# A minibinder against Rubrobacter marinus sortase

The target was sortase from Rubrobacter marinus, possibly a single domain: MAEPKPGEIEEERRFTPEPGAAMTLTLPSLGVYDAPVFDSDSPAALNAGIGHVPETKMPWDEGTQKNVYLAAHRLGYPGTGSRLLFYNLGRLERGDEVIVEGRGETYRYRVAEKLIVDPDESWVMGEVRNRDMMSLQTCTPLTTFAKRLIVRADRI

The starting design was a 93-residue minibinder: SDEEELLKLPGLKFMALDIQDMIDKGKPSAPKNFDDFIKVIMYMTKDDPESQKDIKEFKKIIRRQYEKSGGDIKKFVKRLIEIGEKNGVKPPV

In silico complex, binder last:
Amino acid sequence: MAEPKPGEIEEERRFTPEPGAAMTLTLPSLGVYDAPVFDSDSPAALNAGIGHVPETKMPWDEGTQKNVYLAAHRLGYPGTGSRLLFYNLGRLERGDEVIVEGRGETYRYRVAEKLIVDPDESWVMGEVRNRDMMSLQTCTPLTTFAKRLIVRADRI
Amino acid sequence: SDEEELLKLPGLKFMALDIQDMIDKGKPSAPKNFDDFIKVIMYMTKDDPESQKDIKEFKKIIRRQYEKSGGDIKKFVKRLIEIGEKNGVKPPV
Repeated sequence: MAEPKPGEIEEERRFTPEPGAAMTLTLPSLGVYDAPVFDSDSPAALNAGIGHVPETKMPWDEGTQKNVYLAAHRLGYPGTGSRLLFYNLGRLERGDEVIVEGRGETYRYRVAEKLIVDPDESWVMGEVRNRDMMSLQTCTPLTTFAKRLIVRADRI
Repeated sequence: SDEEELLKLPGLKFMALDIQDMIDKGKPSAPKNFDDFIKVIMYMTKDDPESQKDIKEFKKIIRRQYEKSGGDIKKFVKRLIEIGEKNGVKPPV
């Protein structure tokens, strides 16, 4: 009997431009290309794609101290653009590339670390002295959603 | 109750939604019975040892729900979704 599996967690995901997206996110090691990032963390934004936490900086903001904070679902409603976007986020390893395109510019980051925290540990959205970084968040484990997985990447 | 215990695993709603979609699309990998259902959710959680532990710990409760659904995979999956929905389970980030 063939091994049962959802096909979408093993396939590349390539997105087309979405109106209203502030930027796109590419995670080559996960096969995610040009995923839309909206400058909102509302349920509507998170159903459509990746949400940027509005209180955090954007890649194009001035300065070298940033924590560009993005969140997306590991699971979600079938048929939505956000479904399975960060399903494999935990497969990112130190050195993997994170690519953001916005306002005609490309911003490249390299994965540095992973954290697992409780949902109320809002300190993870804070900036770290002298780091120009981005954070990618999703829920974990898949059964309970009790924690958050945070992948941090430094600007290169 | 079994329902209260199943709500400790809110992710089951979303795994069931994915499986319902597989069934509706007639995918060859769609589960046909309880053993297939467990294989699919164990595969979905293959990189998530804590989830696999939870599934194993709750397997007897999950099986009872399958049996209450008459051993019908479609009714069972629909029931898991209904339990989550009527209790306000939403997808987190």

The site consisted mostly of target loops, around P4, H73–P78 and P141–F145, plus a strand-lined recess holding the binder's C-terminus. All structures and binding changes here were computed by a model, not measured.

## The C-terminal tail and charged rim

The first mutant combined D18K, Y43E, E50R and V93L, and computed binding went down. Binder K18 faced target R83 with a like charge where aspartate had formed a salt bridge, while L93 lost valine's backbone hydrogen bonds to target Q137 and R148. Either could have contributed.

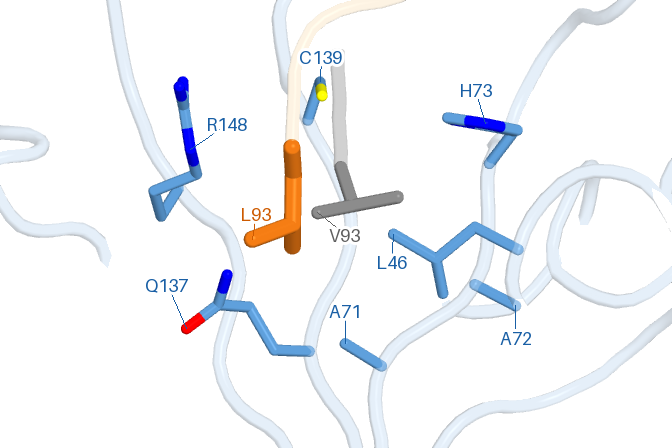
V93L near target L46, A71 and Q137, with the old side chain gray, the new orange and target residues blue. The close-ups each come from a single predicted structure, whose polar contacts are dashed; some don't hold up in repeat predictions, and the text doesn't count them.

P91L was predicted to be beneficial and was carried forward. In the binder's tail, leucine kept proline's contacts with target H73 and Y77 and also reached G76 and F145. Covering more of this aromatic patch probably helped.

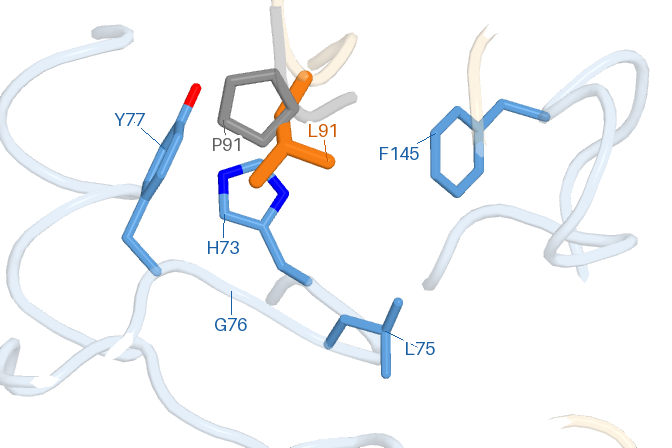
P91L beside target H73, G76, Y77 and F145.

## The target's N-terminal stretch and T143 loop

With L17A, K27L, S29N and K46V, the modelled interface deteriorated sharply. Binder A17 no longer reached target Y77 and P78, N29 lost serine's hydrogen bond to the target K5 backbone, and V46 gave up the salt bridge to target E10. No single loss could be blamed.

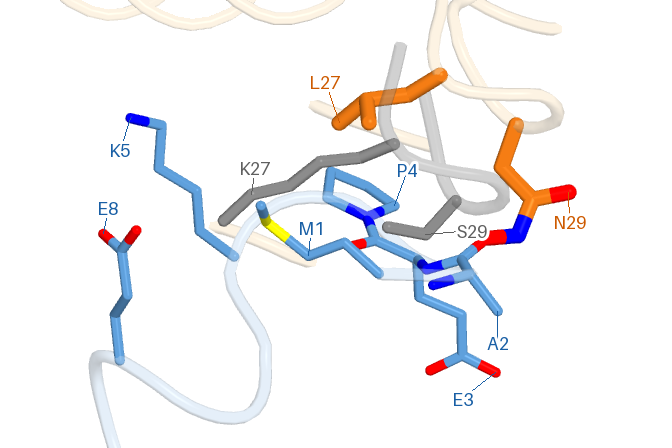
S29N and K27L near target E3, P4, K5 and E8.

A mutant carrying G11L, D36I, K39M and S51H was far inferior by the score. The binder shifted, and the hydrogen bonds from its G11 and S51 to target T143 disappeared. Bulkier side chains may have crowded this close approach.

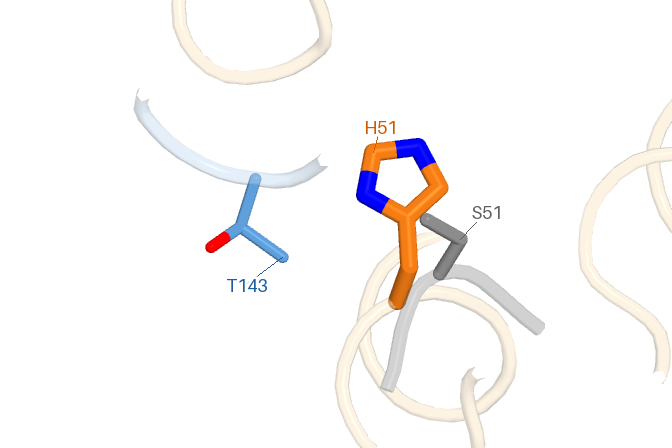
S51H beside target T143, with the old binder laid onto the new pose.

Computed binding fell steeply with D47Q, E50I, S51L and L91R. Binder Q47 lacked the salt bridge to target R91, and leucine at 51 lost serine's hydrogen bonds to target L142 and T143. The tail's new arginine bonded to the target L75 and G76 backbone but left F145.

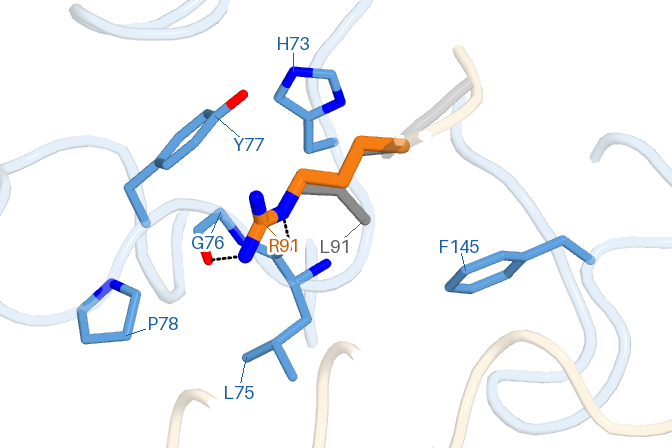
L91R among target H73, L75, G76, Y77 and F145.

## Charges around the edge

The swap D18E improved the modelled interface and joined P91L in the best design so far. Both acids, on binder helix 2, paired with target R83. Glutamate's extra reach may have eased that pairing, and binder K27 and S29 also gained contacts with target E8.

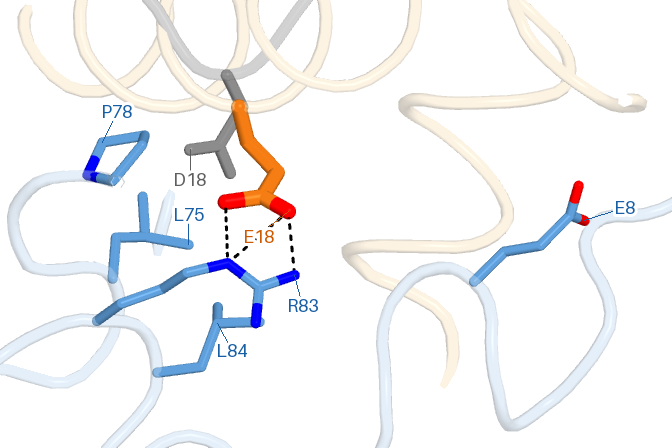
D18E near target L75, R83 and L84.

K46R was predicted to be neutral and was not kept. In this binder loop, arginine, like lysine, paired with target E10 while lying near the positive target R91, so the balance of charges stayed similar.

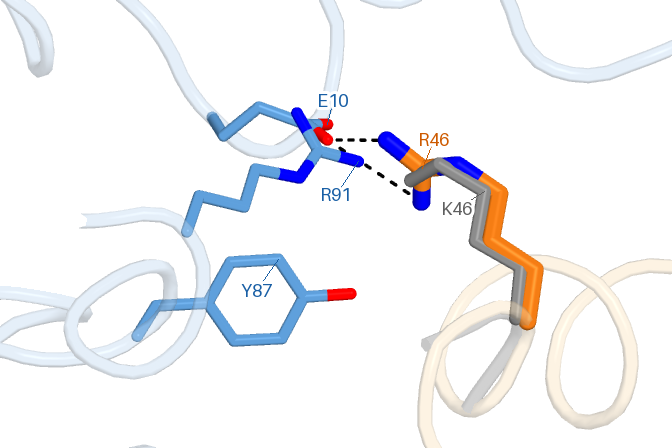
K46R with target E10, Y87 and R91.

Computed binding held steady with K27E, which was also set aside. Binder K27 had hydrogen-bonded to the target E8 backbone but sat near target R83. Glutamate lost that bond and traded one like-charged neighbour for another, E8, suggesting a tolerant position.

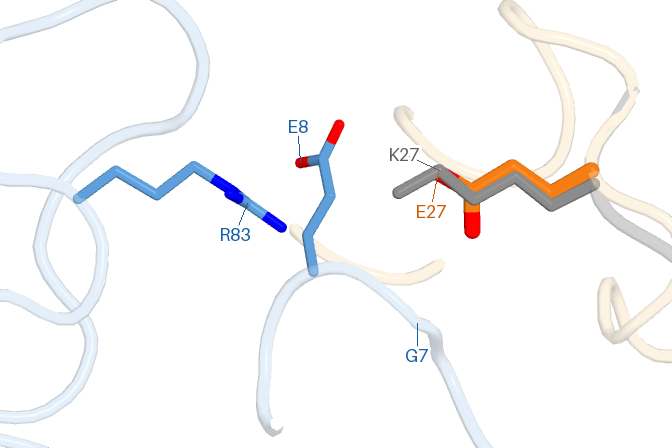
K27E near target G7, E8 and R83.

D36E left the modelled interface about the same and was not retained. Either acid on binder helix 3 simply rested against target M1, so the extra length apparently offered little.

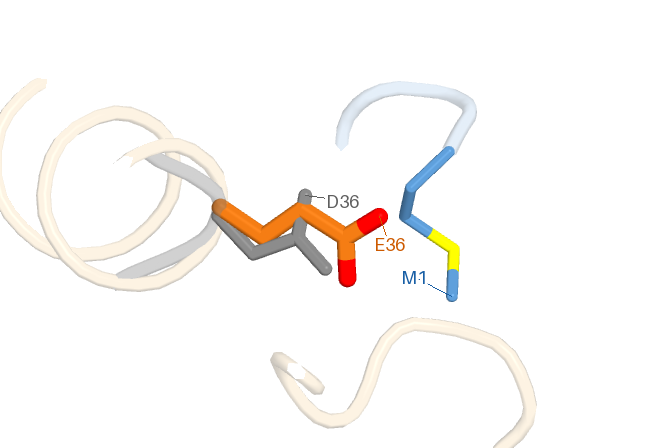
D36E beside target M1.

## Helix 2 and the aromatic patch

Together, G11F, K27R, P28L and E50K were predicted to be strongly deleterious. Binder F11 kept its backbone bond to target T143 and added contacts with L142 and F145. However, binder R27 and S29 lost hold of target E8, so the damage may have arisen there too.

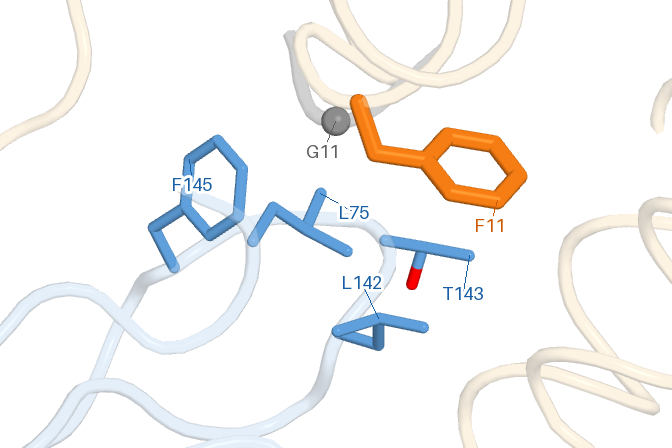
G11F against target L142, T143 and F145.

The mutant with D36E, K46R, D47E and L91N was superior by the score, and all four swaps were carried forward. Binder N91 traded leucine's contacts with target G76 and F145 for hydrogen bonds to H73, whose ring can partner an amide. Binder E47 kept the salt bridge to target R91. Since D36E and K46R had each been neutral alone, the gain plausibly came from the other swaps or the combination.

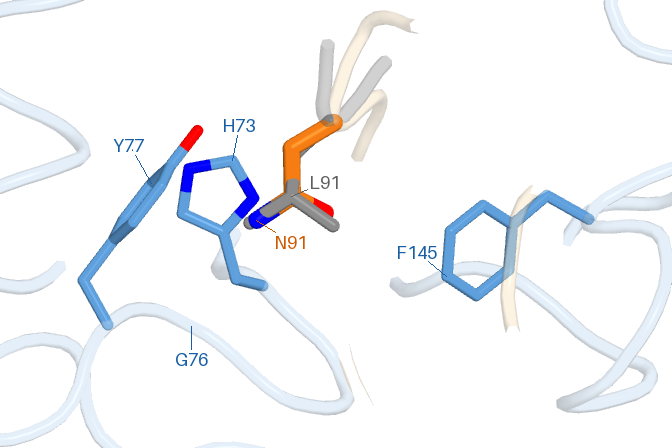
L91N beside target H73, G76, Y77 and F145.

F14Y, K27L, F58Y and I62M left computed binding essentially unchanged and were dropped. Binder Y14 covered target L75, Y77 and F145 as phenylalanine had, and positions 58 and 62 stayed clear of the target. Binder L27 lost lysine's bonds to target E8 and E11, again suggesting tolerance there.

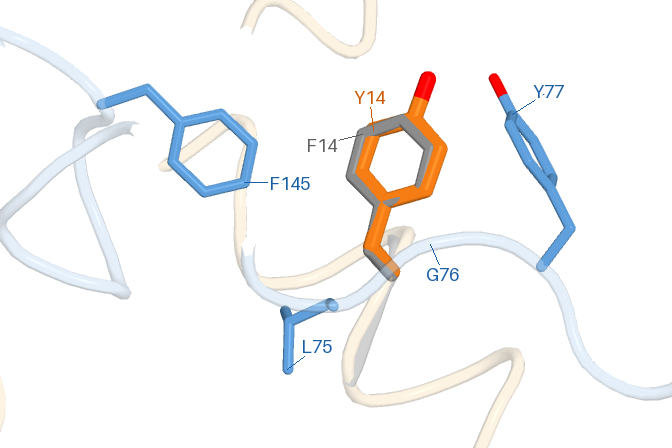
F14Y against target L75, Y77 and F145.

## The recess and flanking contacts

The modelled interface deteriorated with F14I, K27R, P92Y and V93T. Lacking a ring, binder I14 lost target Y77, while Y92 lost proline's contact with target R148. Binder T93 gained a backbone bond to target C139 but lost A71, and its hydroxyl may have suited this largely nonpolar recess poorly.

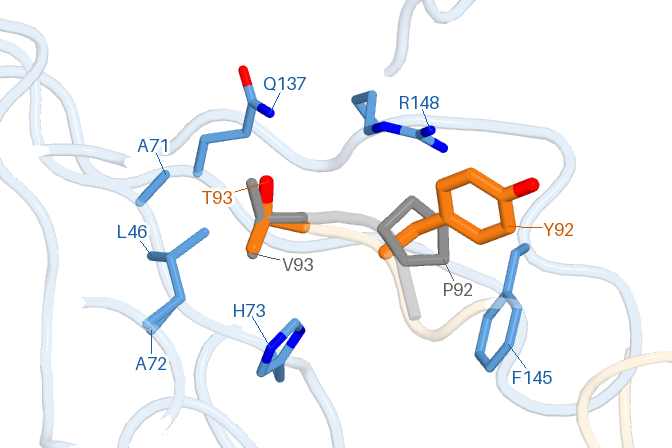
V93T and P92Y near target L46, A71, H73, F145 and R148.

Combining L9I, R46E, S51N and V93I was predicted to be deleterious. Binder N51 preserved the hydrogen bonds to target L142 and T143, and I93 matched valine's contacts. The clearest loss was binder position 46's salt bridge to target E10, which an acid cannot form, though that swap was not isolated.

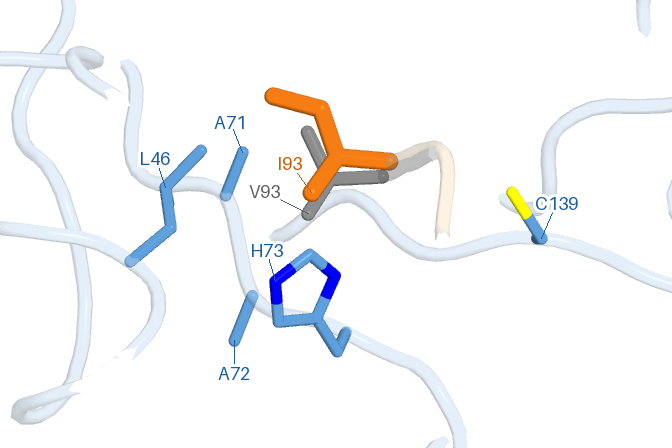
V93I among target L46, A71, A72 and H73.

Computed binding went down sharply with L12R, E18L, Y43W and E50D. Binder W43 extended tyrosine's contacts to target P6 and E10, and D50 still touched target P141. Binder L18 lay against target L75 and L84 but lost the R83 salt bridge, a plausible part of the cost.

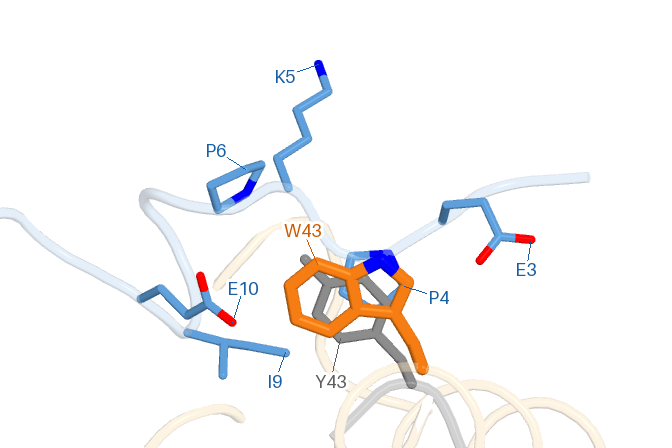
Y43W near target P4, P6, I9 and E10.

## The whole interface

The best design overall carried D18E, D36E, K46R, D47E and asparagine in place of P91. It was far superior to the start by the score, with a confidently predicted interface.

Its sequence was: SDEEELLKLPGLKFMALEIQDMIDKGKPSAPKNFDEFIKVIMYMTREDPESQKDIKEFKKIIRRQYEKSGGDIKKFVKRLIEIGEKNGVKNPV

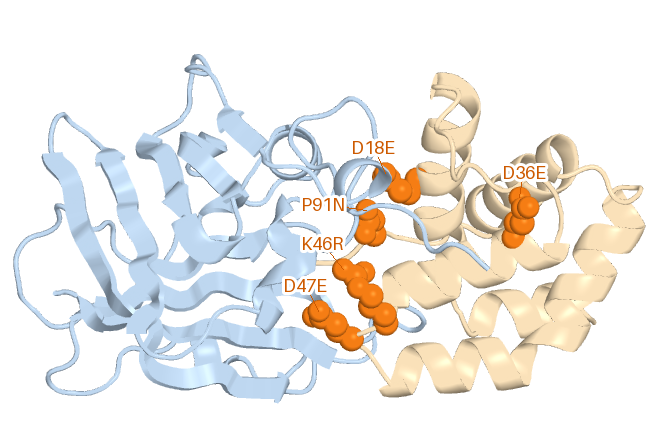
The final complex, target pale blue and binder pale orange, with side chains differing from the start as orange spheres.

The predictions favored a binder with acids at 18 and 47, facing target R83 and R91, and a base at 46, facing target E10. Glutamate outperformed aspartate at 18. They also favored an aromatic ring at binder 14 and leucine at 17 over the target's L75–P78 loop, with small G11 and hydrogen-bonding S51 against target T143. In the binder's tail, position 91 accommodated leucine for packing or asparagine for bonding to target H73, followed by P92 and a compact, nonpolar V93 in the recess. Binder positions 27 and 36 seemed more forgiving.

The changes to avoid, inferred from mutants with several swaps, were removing or reversing the charges at binder 18 and 46, adding bulk at 11 or 51, and replacing the terminal valine.